User: The target is the preprotein translocase subunit SecB from Bacillaceae: MDNHQAYELYVLAKTNIQLKEASLESVHIDKIKPLQNGKYMNEIIFGKRLELINEKEIDAFLRTVVNSREEDSGDVVLKIEIIYRGRFVTKTSISKQQLEHWTDIQTVPQLLPYTRSLIASLTSHMSIAPIVLPTMDILESLKLNHENQSVGE

The starting design is a 67-residue minibinder: MWKLFAKLFAESLLEESKKASKKGIMKIEDEIEYEEYEAEDEDGELWDKLKIPYRVSYNPEKLKKLQ

The two are predicted to dock like this:
Amino acid sequence: MDNHQAYELYVLAKTNIQLKEASLESVHIDKIKPLQNGKYMNEIIFGKRLELINEKEIDAFLRTVVNSREEDSGDVVLKIEIIYRGRFVTKTSISKQQLEHWTDIQTVPQLLPYTRSLIASLTSHMSIAPIVLPTMDILESLKLNHENQSVGE
Amino acid sequence: MWKLFAKLFAESLLEESKKASKKGIMKIEDEIEYEEYEAEDEDGELWDKLKIPYRVSYNPEKLKKLQ
């Protein structure tokens, strides 16, 4: 799938479904060691899954795991897991398969801001550097990539 | 679809790292790579997963001093 197809797909998804509710499903956070100056291996794991409610409604879940480990020692310093739930509803008459398809595309762009905000808030209460996931507008980013690409590639 | 999300996320993370690097707070040391996979959790729920590992140098004392 090229960037032009991705941009059009995201626009279609946004015109066909609406996020009606976002709610925190679960949160786990362990501060294991103080963060010191040095080199770290971080990883961010996003997980997504869908749970169809009926012909017009679907729950999407975004799981975000952040792990930080010191490079020198291999010691884990921080573990965070957040699961956010979003209830999406149809804007138009679409099939169940289309509802699942469009929601799968929108799960990350629509739920990530809530997860980002919560991680920043939680880590700000710990004696560590706050972990702030980047702010991103996936549609604007895809739009910019689409406009900058050569037509016909 | 994970490939497009991963690319956009990595680009955004790199941009934030450049800003923080100018402030002396943190710097991402290498290019960011990512891995897609499916896995069950402890409850048997199947997740479509995207893993983004990256290396970073931190100077957290600069963050504390910015209050």

How does it sit on SecB?

Model: The binder's third strand pairs backbone to backbone with the target strand from G38 to K48. Its first helix covers a hydrophobic patch including target F46, V108 and P134, and its second helix reaches target A129 and P130. All structures and binding effects here, however plausible, are computed rather than measured.

User: Taking that as the baseline, is the E45N mutant a worse binder?

Model: Yes, it is predicted to bind far worse. Binder E45, in the third strand, forms a salt bridge with target R49. Asparagine lacks that charge, but the mutant has no reliable pose, so the cause is uncertain.

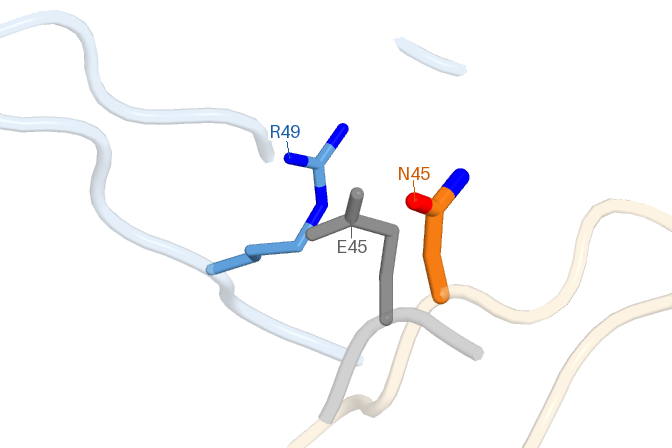
E45N beside target R49, with the old side chain gray, the new one orange and target residues blue. These views use one predicted model apiece and draw its polar contacts as dashes; the discussion ignores those that don't recur across predictions.

User: Does L8H/I52Q/N59I disrupt association?

Model: Yes, predicted association is severely disrupted, with no dependable complex. In the baseline, helix residue L8 rests on target S141 and L142, strand residue I52 meets target F46, and loop residue N59 grazes target N37. Making two hydrophobic contacts polar may be responsible, though no edit is isolated.

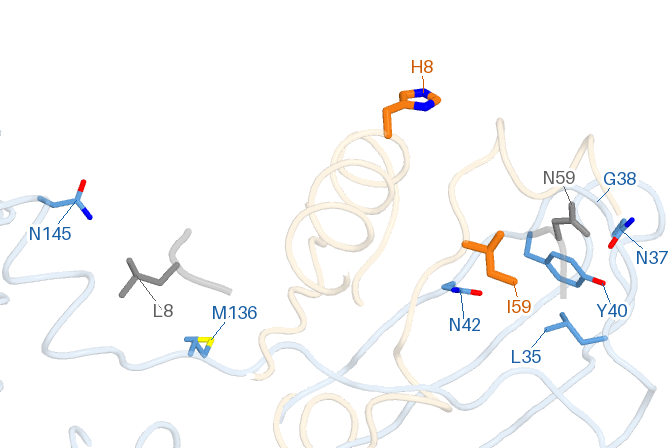
L8H and N59I overlaid on the baseline pose, near target N37, Y40 and M136.

User: How does binding shift, if at all, with Y54L/R55Y/Y58S?

Model: It shifts far downward in the prediction, and the binder cannot be placed with confidence. These strand edits remove the side chains linking Y54 to target N42 and I44, R55 to target M41 and E71, and Y58 to target L35 and Y40. The lost aromatic packing may matter.

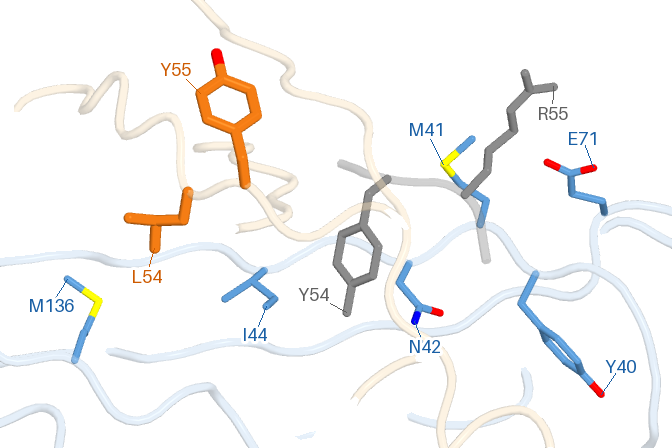
Y54L and R55Y overlaid on the baseline pose, near target M41, N42, I44 and E71.

User: What is the expected effect of I52F?

Model: It is expected to diminish binding greatly. Binder I52 pairs with the backbone of target I44 and leans on F46. Phenylalanine is also hydrophobic, yet no trustworthy pose emerges to explain the loss.

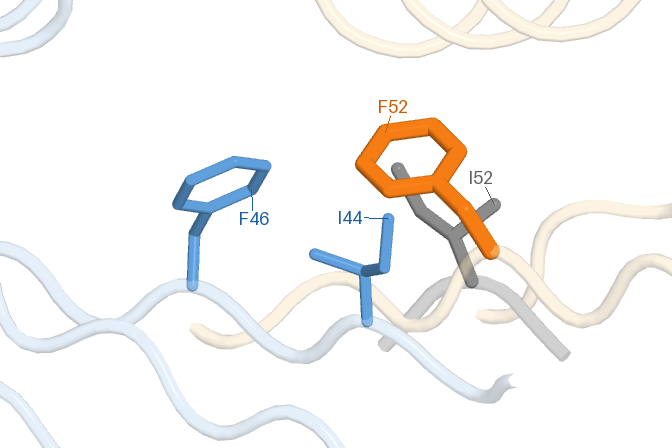
I52F with target I44 and F46.

User: Does L63W bind worse than the baseline?

Model: No, it is predicted to bind better and becomes the baseline. In the second helix, tryptophan keeps leucine's contacts with target A129 and P130 and adds I128. Its broad ring probably covers this nonpolar loop more fully.

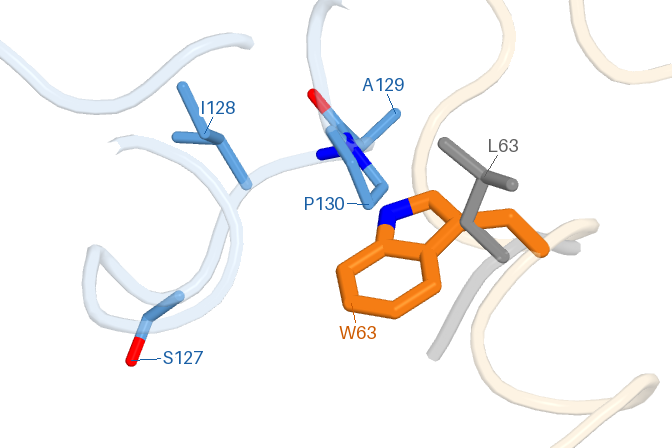
L63W with target S127, I128, A129 and P130.

User: Does I52F/P53T/Y58L disrupt association?

Model: No, modelled association is strongly promoted, and all three strand edits join the baseline. F52 retains isoleucine's contacts, T53 settles against target M41, which proline only brushed, and L58 keeps target Y40 while releasing L35. Binder N59 and E61 gain hydrogen bonds to target N37.

Threonine suits a strand better than proline and may help accommodate F52, which does so poorly alone in the starting design. Still, no single edit can take the credit.

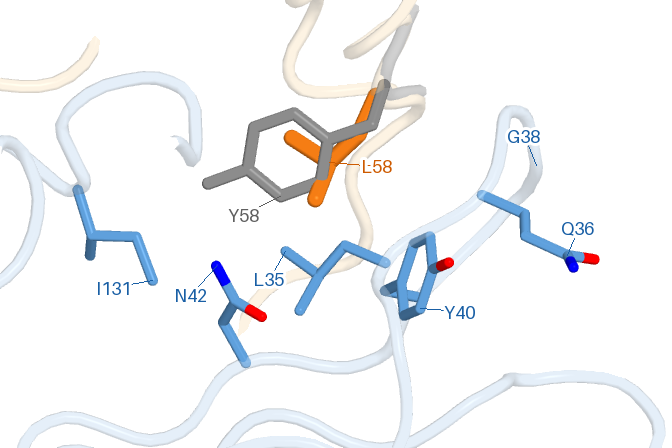
Y58L with target L35, G38 and Y40.

User: How does binding shift with M1L/L8I/F9N?

Model: Predicted binding shifts sharply downward. The binder's first residue, previously almost free, now meets target M1 and I105, while I8 trades target L142 for M136 and I138. N9 loses phenylalanine's packing against target I44, F46, L133 and P134. A small polar group on that hydrophobic patch is the likeliest problem.

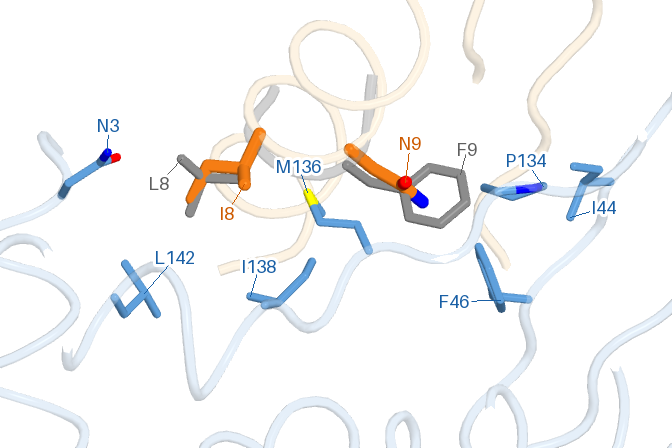
F9N and L8I with target I44, F46, P134, M136, I138 and L142.

User: What should I expect from W63V?

Model: It is expected to diminish binding. Tryptophan spans target S127 through P130, whereas valine reaches only A129, and binder E61 loses its hold on target N37. This supports a preference for a large side chain here.

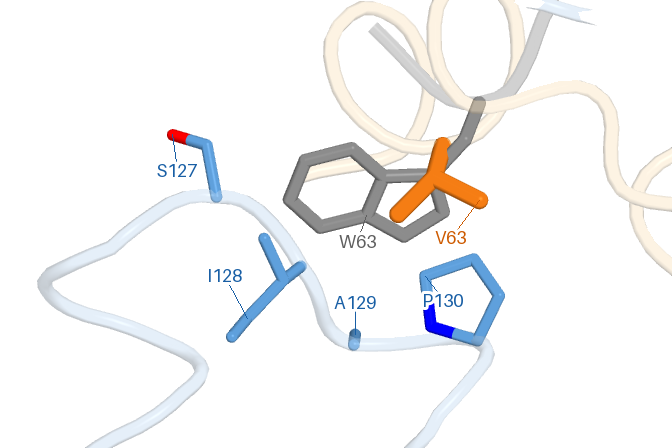
W63V with target S127 through P130.

User: Is the binder worse after E45R?

Model: No, it is predicted to bind about the same, and the baseline keeps E45. Arginine still lies against target R49, although like charges replace the salt bridge. The bridge thus seems dispensable in this baseline, so charge loss alone is a doubtful explanation for E45N.

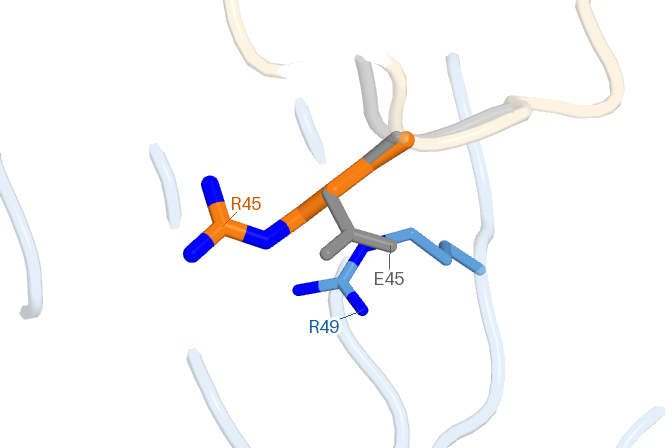
E45R with target R49.

User: Does D41Q/T53Y/W63M disrupt association?

Model: Yes, computed association is badly disrupted. Position 41, in the binder's second strand, has little target contact either way. Y53 exchanges target M41 for E43, and M63 keeps only target A129. That retreat resembles W63V and probably contributes, though the other edits may too.

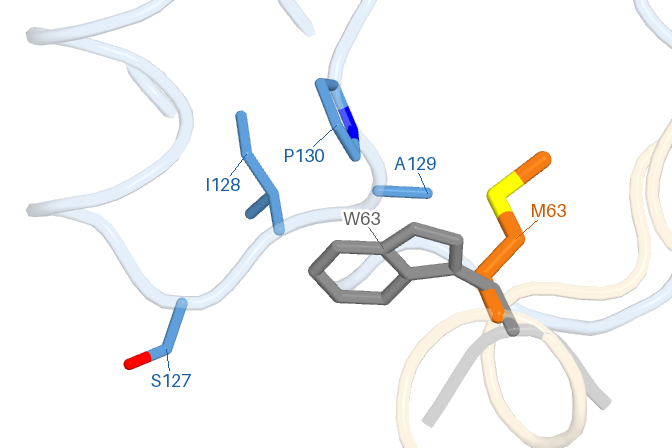
W63M with target S127 through P130.

User: Does binding shift with W2D/K49T/S57V?

Model: It shows no clear predicted shift, so the baseline stands. In the first helix, D2 gives up tryptophan's contacts with target F46, K48 and V108. Along the strand, T49 loosens from target I45 but removes a positive charge near R63, while V57 gains packing against target K39. Losses and gains may cancel.

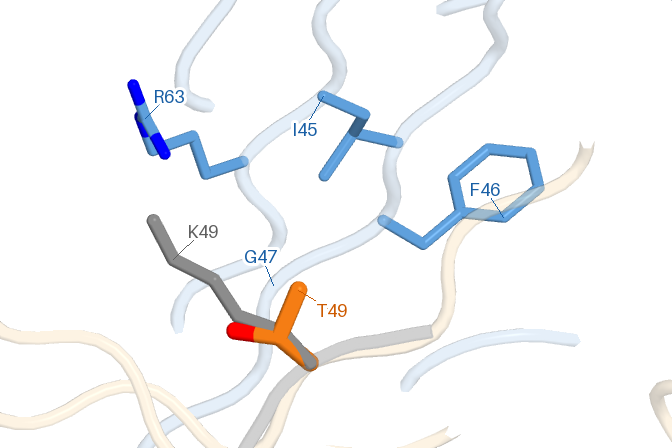
K49T with target I45, F46, G47 and R63.

User: What is the expected effect of K49T/F52W/Y54H?

Model: It is expected to diminish binding greatly. T49 again makes little contact, and H54 preserves tyrosine's contacts with target N42 and I44. W52 packs against target I44 instead of F46, and binder F5 loses target F46, L112 and I138. The bulkier ring may displace the first helix, though the edits are not separated.

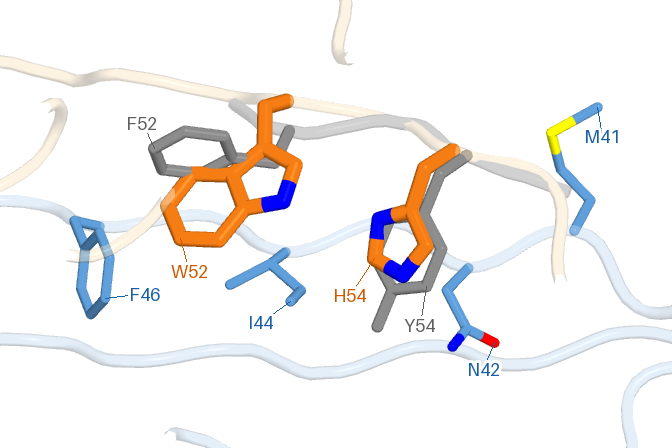
Y54H and F52W with target M41, N42, I44 and F46.

User: Is W47Q a worse binder than the baseline?

Model: Yes, it is predicted to bind worse. Strand residue W47 lies across target G47, K48, R49, F61 and R63, while glutamine only skims K48 and R49. Binder E45 also loses its salt bridge. A wide aromatic face probably suits this mix of ring and long basic side chains.

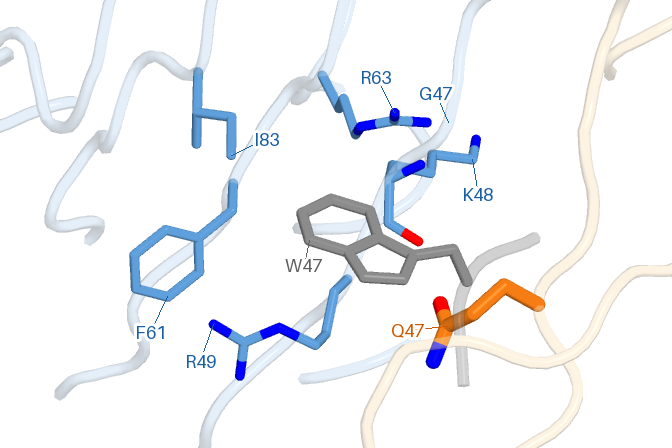
W47Q with target G47, K48, R49, F61 and R63.

User: Does R55A disrupt association?

Model: No, predicted association is essentially unaffected, and the baseline keeps R55. Alanine still touches target M41, although the salt bridge to target E71 goes, as does binder T53's contact with M41. Neither seems essential.

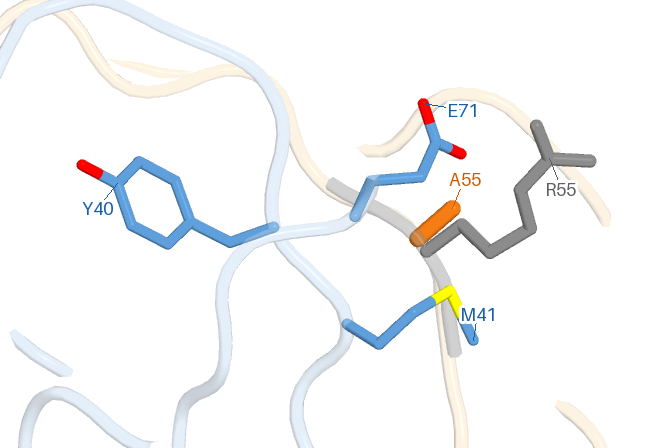
R55A with target Y40, M41 and E71.

User: How does binding shift with L4I/E16Q/T53P?

Model: It shifts far downward in the prediction, leaving no credible pose. In the baseline's first helix, L4 touches target A6 and E16 touches target P134, while strand residue T53 meets target M41. The mutant recreates the F52 and P53 pairing of the lone I52F mutant, which may be incompatible, but the helix edits could also contribute.

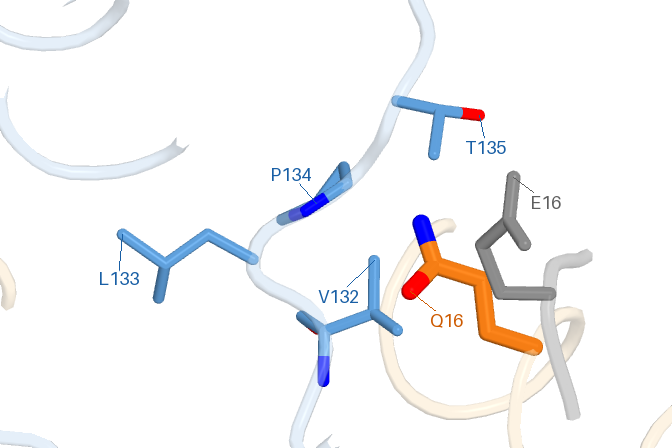
E16Q overlaid on the baseline pose, near target V132 through T135.

User: What effect is expected from L58F?

Model: It is expected to diminish binding. Phenylalanine keeps leucine's contacts with target G38 and Y40 and adds L35 and A129, but binder N59 and E61 lose hydrogen bonds to target N37. Those bonds are also absent with the original Y58, suggesting that a ring here hinders the neighbouring residues' approach.

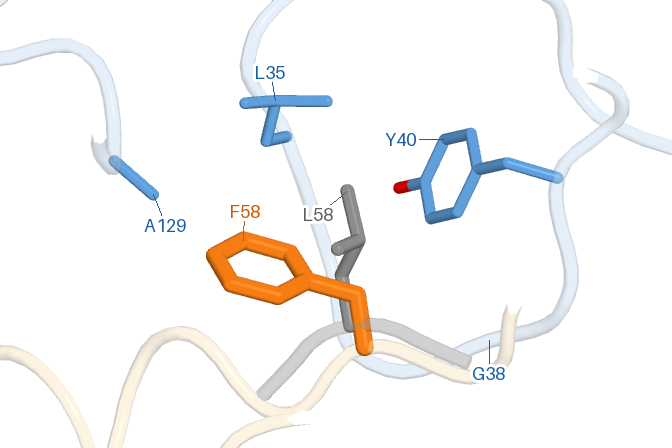
L58F with target L35, G38, Y40 and A129.

User: Which design comes out best?

Model: The one carrying I52F/P53T/Y58L/L63W, predicted to bind far better than the start: MWKLFAKLFAESLLEESKKASKKGIMKIEDEIEYEEYEAEDEDGELWDKLKFTYRVSLNPEKWKKLQ

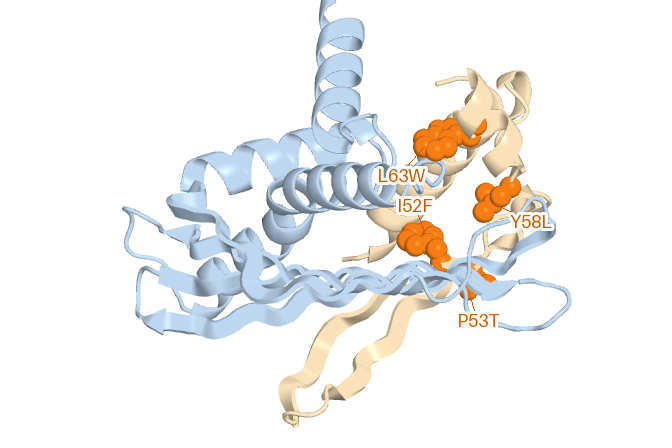
The whole final complex, with the target pale blue, the binder pale orange and the I52F/P53T/Y58L/L63W side chains as orange spheres.

User: What does this target want from a binder?

Model: The predictions favor a strand paired along target G38 to K48, with a large aromatic near each end: binder W47 against target R49, F61 and R63, and binder W63 over target S127 to P130. Between them, they prefer leucine to phenylalanine at binder position 58, with N59 and E61 reaching target N37.

Less directly, combined edits favor binder F52 beside a strand-friendly T53, and hydrophobic helix residues such as F5 and F9 over the patch around target F46. The salt bridges from binder positions 45 and 55 appear optional, although asparagine at 45 fares badly in the starting design.

The predictions argue against shrinking binder W47 or W63 and, more tentatively, against a polar residue at 9, tryptophan at 52, or proline following F52.